The starting design is a nanobody set against an SCP domain-containing protein from the hookworm Ancylostoma ceylanicum. Every structure and effect described here comes from computation rather than measurement.

Target sequence: MDGTVGHGRGQTIDSILFVCVGTLLAEEQNCRNSRITPELKRQIVEYHLQRREVHPIEWDCKLEKEAQRSLNGKKVDEKRGINTFKYDKKQYKEHKDIVNFILGQWWSEGKQTNLNMRNANNKKFGCSVKNGKFFHFTCVYEM

Starting nanobody: DVQLQASGGGSVQAGGSLRLSCVASQNINDFELMGWYRQVPGSQRERVALIDNLLTGYAGSVEGRFTISRDNAKNSIYLQMNNLKPEDSAVYYCRAFEGRQYWGQGTQVTVSS

Predicted structure:
Amino acid sequence: MDGTVGHGRGQTIDSILFVCVGTLLAEEQNCRNSRITPELKRQIVEYHLQRREVHPIEWDCKLEKEAQRSLNGKKVDEKRGINTFKYDKKQYKEHKDIVNFILGQWWSEGKQTNLNMRNANNKKFGCSVKNGKFFHFTCVYEM
Amino acid sequence: DVQLQASGGGSVQAGGSLRLSCVASQNINDFELMGWYRQVPGSQRERVALIDNLLTGYAGSVEGRFTISRDNAKNSIYLQMNNLKPEDSAVYYCRAFEGRQYWGQGTQVTVSS
């Protein structure tokens, strides 16, 4: 398999393709002091990639840290794109579902939040959470 | 092309209830997100309630009084509005999203003191 046609339609053929995909997933590592599990990080990254056509975006630990600092009340660089939302989770426990709901809202409603997610010039991003009375989710995008 | 038909508006006294309905021309499982919005003359349209396949979210001004729900078999979403207040008076719009936005025609809700 030449691998260049892997748009997901007819993953054709081969053990080589599957090994490469598995290797990439296995090499995904968490950032230090992350509040995001590897599974949630993968969900967030995949959400973006599925909607960006062929324009890649990569998780960046410095941007994750900026998101985490923002959740603690610190200012973020004015040149960053920032998507943020507080969800009143009440007693709902599945963070993956809450994150998917917030991502859907950002993608579908906000002009700026959608732009931050889809802009081909944003090559890196990172997200963090603050889990308390509200589930507060923030993503910071390299502009 | 997707069509959304909103209905159920009307006039009620403060403290009353109304139920809005929105019927889609296609399977609502195809939409990533649906919801209700409202607009008073001279103001921007504002979000009231959102729903996906698992979760709902509400504007703070309606939390605890309004409930959004869906019925996949009828390709419909609903907004149950209880304990209505005069400030809830507006034209209410149904919205769906999948790649692009789709809006229904508005339905008027009028709440008298």
């Amino acid at each position: 398999m030449d691998g260049t046609v892997g748009h997901g339609r007819g993953q054709t053929i081969d053990s080589i393709l599957f090994v490469c995909v598995g290797t990439l997933l296995a090499e995904e590592q968490n950032c230090r002091n992350s509040r995001i599990t590897p599974e949630l990080k993968r969900q967030i990254v995949e959400y973006h990639l599925q909607r960006r056509e062929v324009h890649p975006i990569e998780w960046d630990c410095k941007l994750e840290k900026e998101a985490q600092r923002s959740l603690n009340g610190k200012k973020v660089d004015e040149k960053r794109g920032i998507n943020t939302f507080k969800y009143d989770k009440k007693q709902y426990k599945e963070h993956k579902d809450i994150v998917n709901f917030i991502l859907g809202q950002w993608w579908s409603e906000g002009k700026q939040t959608n732009l931050n997610m889809r802009n081909a010039n944003n090559k890196k991003f990172g997200c963090s959470v603050k889990n308390g009375k509200f589930f507060h989710f923030t993503c910071v995008y390299e502009m | 092309d997707v069509q959304l038909q909103a209905s159920g508006g009307g006039s009620v006294q403060a403290g009353g209830s109304l139920r809005l309905s929105c019927v889609a021309s296609q399977n609502i499982n195809d939409f990533e997100l649906m919801g209700w919005y409202r607009q008073v003359p001279g103001s921007q349209r504002e979000r009231v309630a959102l729903i996906d396949n698992l979760l709902t979210g509400y504007a703070g001004s309606v939390e605890g009084r309004f409930t959004i729900s869906r019925d996949n078999a009828k390709n419909s979403i609903y907004l149950q509005m209880n304990n209505l207040k005069p400030e809830d008076s507006a034209v209410y719009y149904c919205r769906a999203f999948e790649g692009r936005q789709y809006w229904g025609q508005g339905t008027q809700v009028t709440v008298s003191s």

Numbering runs sequentially along each chain, not by an antibody scheme. The binder's CDR2 lies against a helix carrying the target's Asp97 and Phe101 and reaches a strand at target Tyr87. CDR1 meets target Tyr47 and Arg51, CDR3 meets target Trp107 and Ser108, and the framework makes polar contacts with target Lys90 and Glu109. Each design is compared with the best so far, called the reference.

How does phenylalanine in place of the binder's Gly57, a CDR2 residue that only grazes target Phe101, rate as a modification? Harmful to predicted binding, most likely. The ring packs on target Phe85 and Phe101, while binder Leu55 trades target Tyr92 for Tyr87 and Lys93. The added bulk may unsettle the loop.

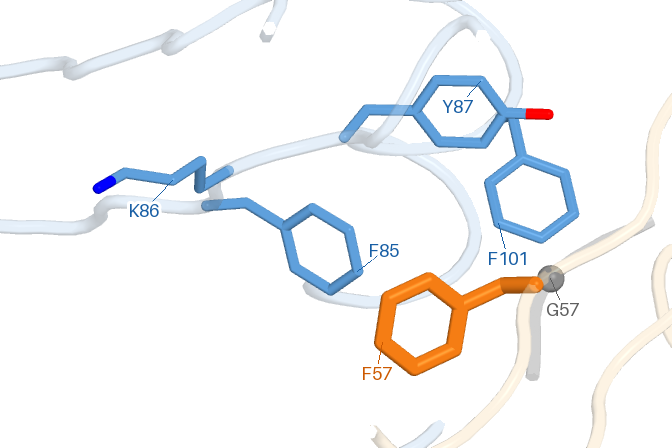
Phenylalanine (orange) in place of Gly57 (gray), with target Phe85, Tyr87 and Phe101 (blue). Dashes in these pictures mark polar contacts in a single prediction; the text goes by what most predictions agree on, which may be fewer bonds.

Will isoleucine in place of Leu54, which packs on target Asp97 from CDR2, let the binder engage more strongly? Yes, the prediction is stronger binding, and this design becomes the reference. Isoleucine touches the same residue, so the contacts do not explain the gain. Branching closer to the backbone may suit the loop.

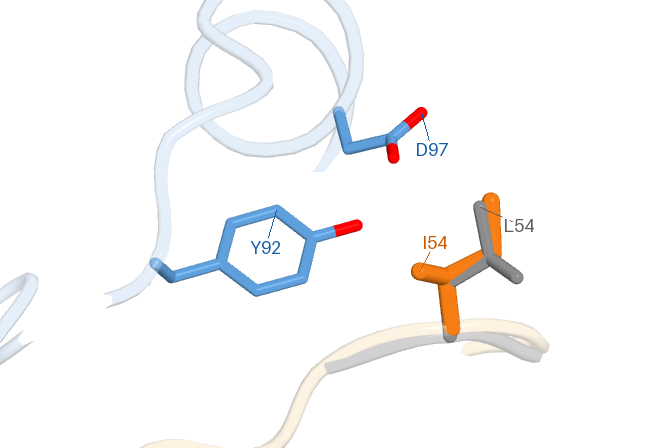
Isoleucine in place of Leu54, with target Tyr92 and Asp97.

Is predicted binding up, down or flat with asparagine in place of Asp52, a CDR2 residue resting on target Phe101? Flat, so the reference stays. Asparagine keeps that contact, and binder Arg95 and Gln101 gain hydrogen bonds to target Ser108. The two side chains are similar in shape, which suggests the charge here is dispensable.

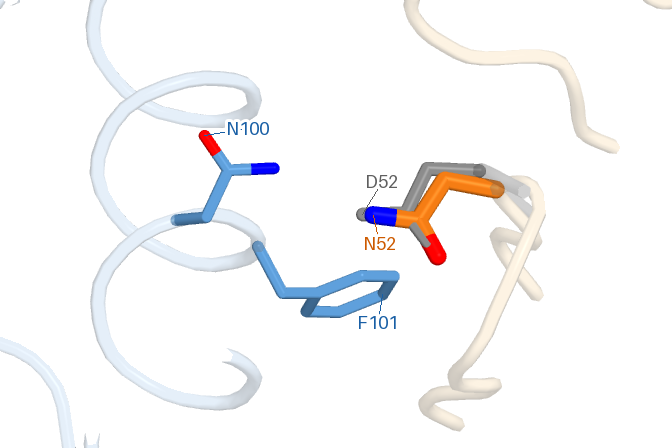
Asparagine in place of Asp52, with target Asn100 and Phe101.

Does threonine in place of the binder's Ile54, which leans on target Asp97, hurt or help? It hurts predicted binding. Threonine still reaches Asp97 and branches as isoleucine does, but it is smaller and polar. The position seems to favor that shape together with nonpolar bulk.

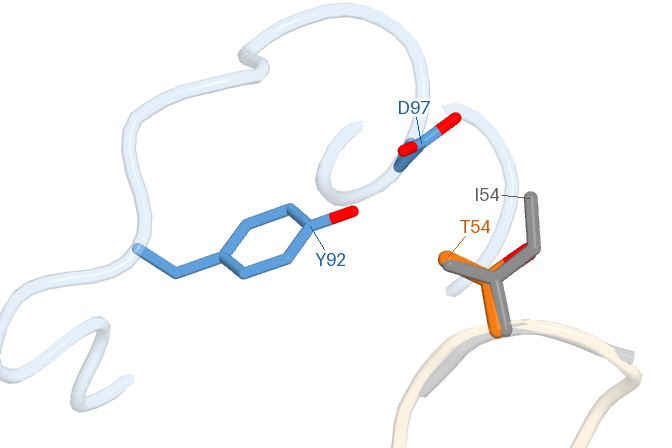
Threonine in place of Ile54, with target Tyr92 and Asp97.

How is the interaction altered by asparagine in place of Asp52 together with tyrosine in place of Gly57, where the binder respectively packs on and brushes target Phe101? It is greatly diminished in the prediction. Asn52 stays on Phe101, Tyr57 packs on target Phe85, Tyr87 and Phe101, and binder Leu55 again loses target Tyr92. Since asparagine alone is neutral, crowding by the tyrosine is the likelier cause.

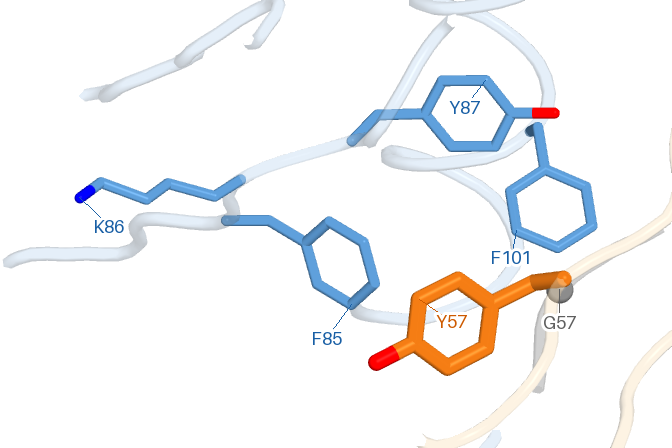
Tyrosine in place of Gly57, with target Phe85, Tyr87 and Phe101.

The binder's Leu33 in CDR1 packs on target Phe101, and its Leu50 in CDR2 on Phe101 and Gln105. How do isoleucine in place of Leu33 and threonine in place of Leu50 rate together? Beneficial to predicted binding, most likely, and the pair joins Ile54 in the new reference. Both now pack on Gln105 rather than Phe101, and Thr50 also hydrogen-bonds to it. A hydroxyl plausibly suits the glutamine's amide, though neither substitution can be credited alone.

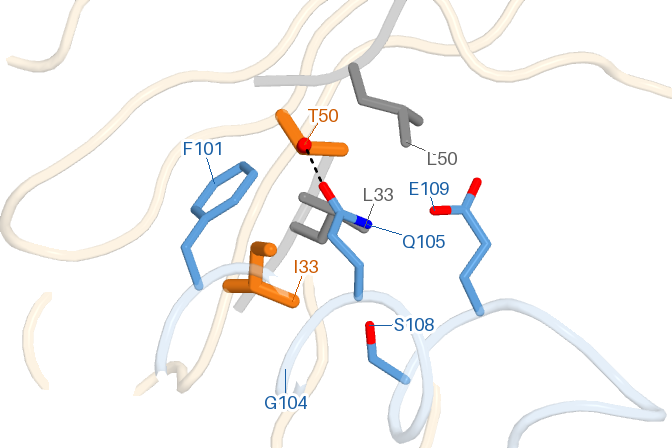
Isoleucine in place of Leu33 and threonine in place of Leu50, with target Phe101, Gln105 and Glu109.

The binder's Leu55 in CDR2 nestles among target Tyr87, Tyr92, Asp97, Ile98 and Phe101. Will proline in place of Leu55 strengthen engagement? No, predicted binding is far weaker, and the reference stands. No reliable binding arrangement emerges. Proline probably cannot fill this largely nonpolar pocket, and its ring also constrains the backbone.

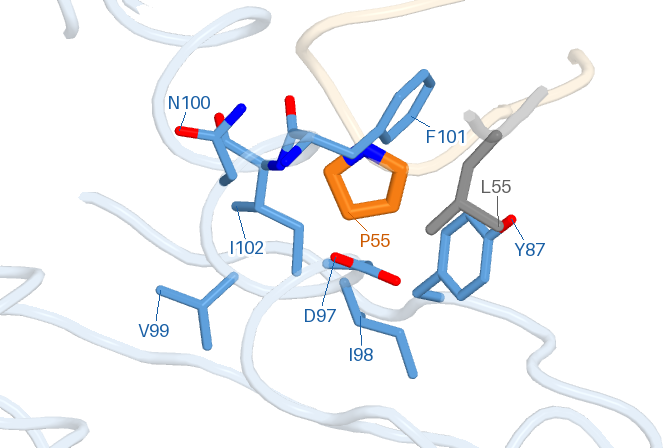
Proline in place of Leu55, overlaid on the reference pose, with target Tyr87, Asp97, Ile98 and Phe101.

Is predicted binding up, down or flat with phenylalanine in place of Thr56, the CDR2 residue making a backbone hydrogen bond with target Tyr87? Down, by a long way. The binder's placement becomes uncertain. A backbone bond needs no particular side chain in principle, so threonine may matter by shaping the loop.

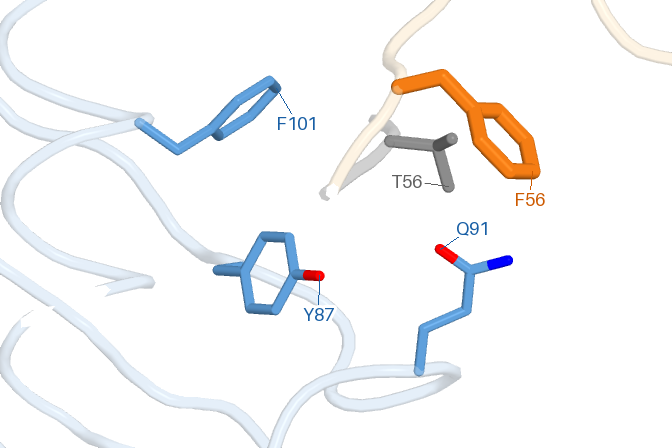
Phenylalanine in place of Thr56, with target Tyr87, Gln91 and Phe101.

Does asparagine in place of the same Thr56, beside target Tyr87, help or hurt? It hurts predicted binding badly, and again no dependable complex forms. Being small and polar is apparently not enough. Threonine's branched side chain favors an extended backbone, which may position the bond to the target's strand.

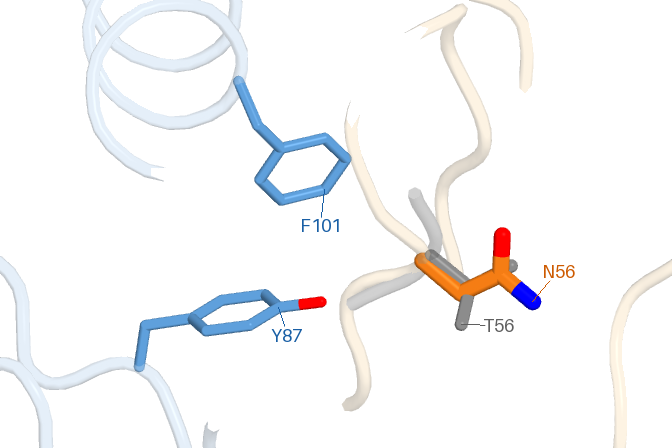
Asparagine in place of Thr56, overlaid on the reference pose, with target Tyr87 and Phe101.

The binder's Glu32 in CDR1 hydrogen-bonds to target Tyr47 and forms a salt bridge with target Arg51. How does glycine in place of Glu32 alter the interaction? The modelled interaction is sharply diminished. Glycine makes no lasting contact, and binder Leu55 exchanges target Tyr92 for Lys93. The carboxylate appears to anchor this side of the interface.

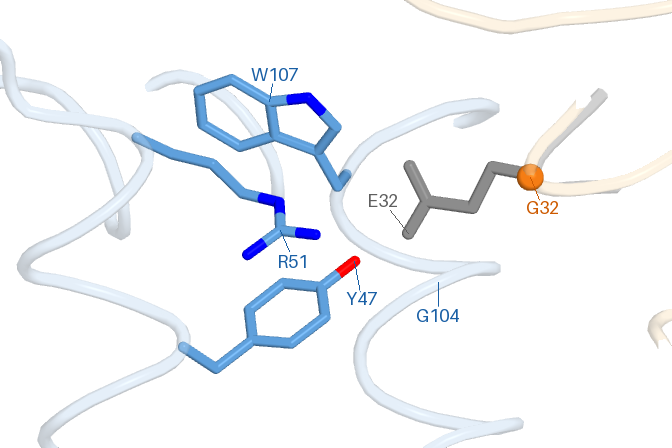
Glycine in place of Glu32, with target Tyr47, Arg51 and Trp107.

The binder's Thr56 bonds to target Tyr87, and its Arg95 in CDR3 to the backbone of target Ser108. How do methionine in place of Thr56 and threonine in place of Arg95 rate? Very harmful to predicted binding, most likely. The binder finds no convincing position. Losing Thr56 could be enough, given the other substitutions there, so the importance of Arg95 remains open.

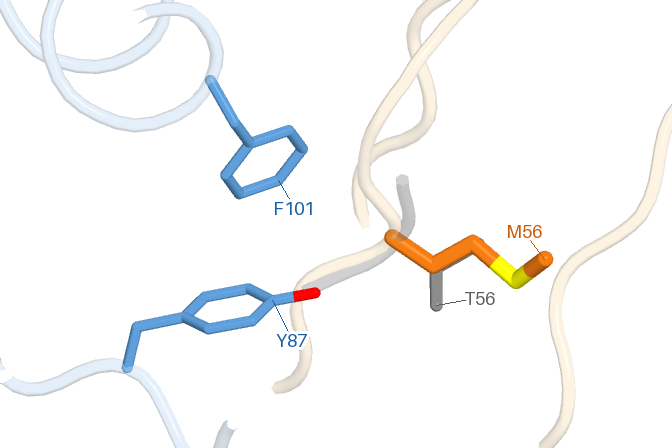
Methionine in place of Thr56, overlaid on the reference pose, with target Tyr87 and Phe101.

Will the binder engage more strongly with asparagine in place of Glu32, the partner of target Tyr47 and Arg51, and isoleucine in place of Leu55, in the pocket by target Phe101? No, far less strongly in the prediction, and the complex cannot be placed with confidence. Asparagine lacks glutamate's charge and reach, and isoleucine may fit the pocket poorly. Either could be responsible.

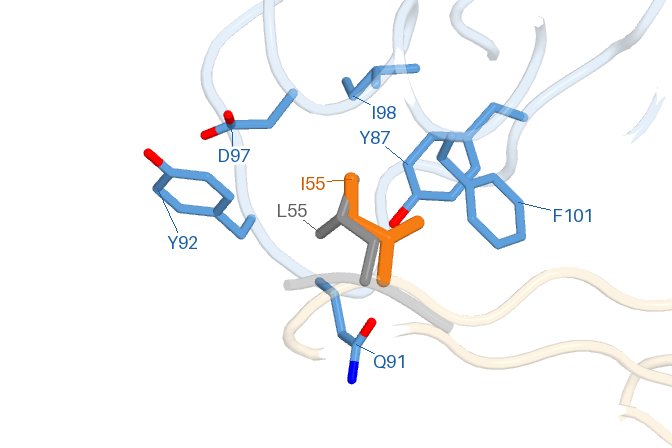
Isoleucine in place of Leu55, with target Tyr87, Tyr92, Ile98 and Phe101.

Is predicted binding up, down or flat with isoleucine in place of Glu32, which holds target Tyr47 and Arg51, and leucine in place of Gly57, which skims target Tyr87 and Phe101? Down. Ile32 only brushes its surroundings, Leu57 packs on target Phe85, Tyr87 and Phe101, and binder Thr50 stops packing on target Gln105. The added contacts seem not to offset the lost salt bridge, and bulk at 57 may carry its own cost.

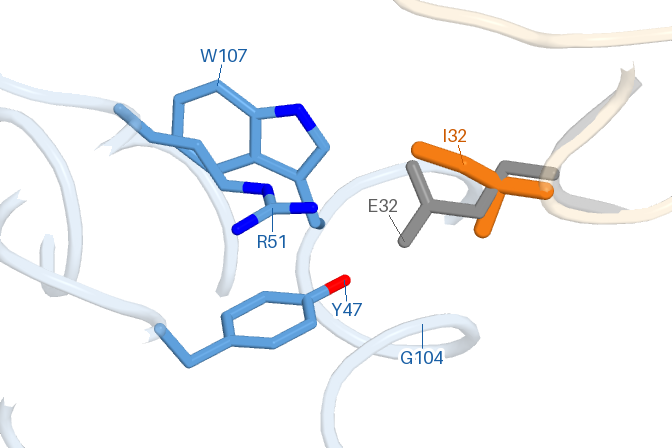
Isoleucine in place of Glu32, with target Tyr47, Arg51 and Trp107.

The binder's Asp52 lies on target Phe101, while its Tyr102 in CDR3 has no consistent target contact. Do serine in place of Asp52 and aspartate in place of Tyr102 hurt or help? They hurt predicted binding greatly. Ser52 keeps its contact and Asp102 stays clear of the target, but the binder shifts, losing its Tyr37 hydrogen bond to target Glu109 and its Leu55 contact with target Tyr92. Either substitution might disturb the loops indirectly.

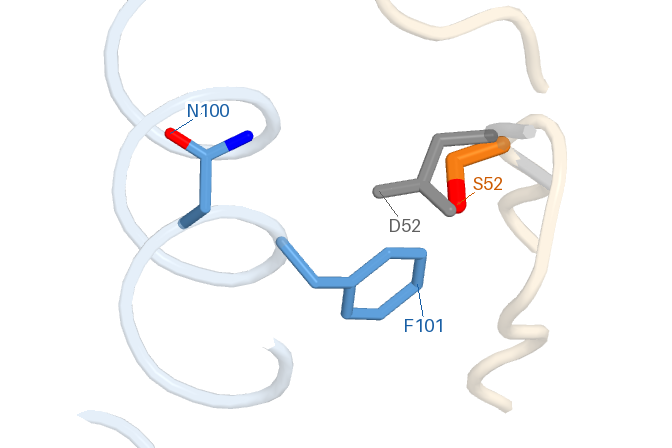
Serine in place of Asp52, with target Asn100 and Phe101.

How do glutamate in place of Ile51 and leucine in place of Asp52 alter the interaction, given that these CDR2 residues respectively graze and pack on target Phe101? It is heavily diminished in the prediction, with no trustworthy arrangement. Position 51 usually faces into a nanobody's fold, where a charge would be disruptive, though the leucine may also contribute.

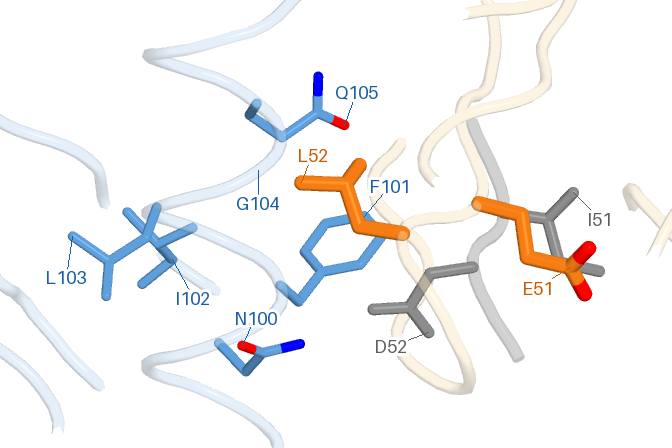
Glutamate in place of Ile51 and leucine in place of Asp52, overlaid on the reference pose, with target Phe101 and Gln105.

How does phenylalanine in place of the binder's Asp30, a CDR1 residue without a regular target contact, rate? Neutral for predicted binding, most likely, so it is not carried forward. The ring finds no steady partner either, suggesting that this position lies outside the interface.

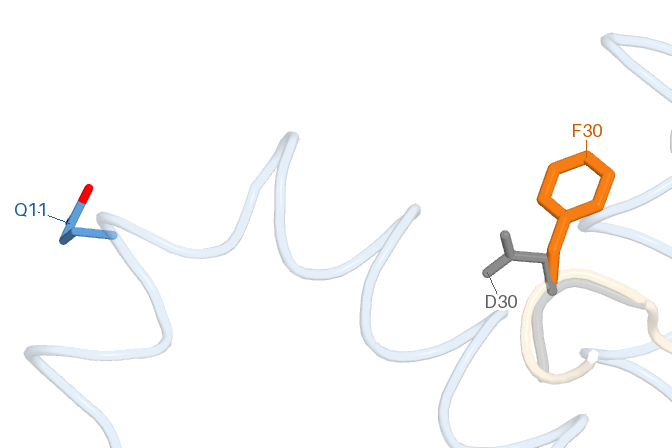
Phenylalanine in place of Asp30, with target Gln11.

The best design overall carries isoleucine in place of Leu33, threonine in place of Leu50 and isoleucine in place of Leu54. Its predicted binding is far better than the starting design's, and its interface is modelled with confidence.

Final nanobody: DVQLQASGGGSVQAGGSLRLSCVASQNINDFEIMGWYRQVPGSQRERVATIDNILTGYAGSVEGRFTISRDNAKNSIYLQMNNLKPEDSAVYYCRAFEGRQYWGQGTQVTVSS

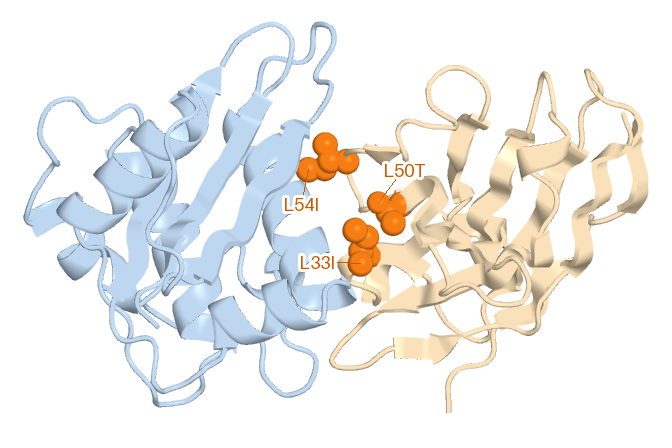
The final complex, with the target pale blue, the binder pale orange and the substituted side chains as orange spheres.

The predictions favor a binder that fills the pocket around target Tyr87, Tyr92, Ile98 and Phe101 with leucine at 55, keeps threonine at 56 beside the target's strand, and offers glutamate at 32 to target Tyr47 and Arg51. They prefer isoleucine at 54 against target Asp97, and Ile33 with Thr50 as a pair against target Gln105. Aspartate and asparagine serve about equally at 52. Binder Tyr37, Glu63, Arg95 and Phe97 complete the interface at target Glu109, Lys90, Ser108 and Trp107, though none is tested alone.

The predictions argue against removing the acid at 32, putting proline at 55, exchanging Thr56, or setting a bulky side chain at 57, where glycine does best even though larger residues touch more of the target.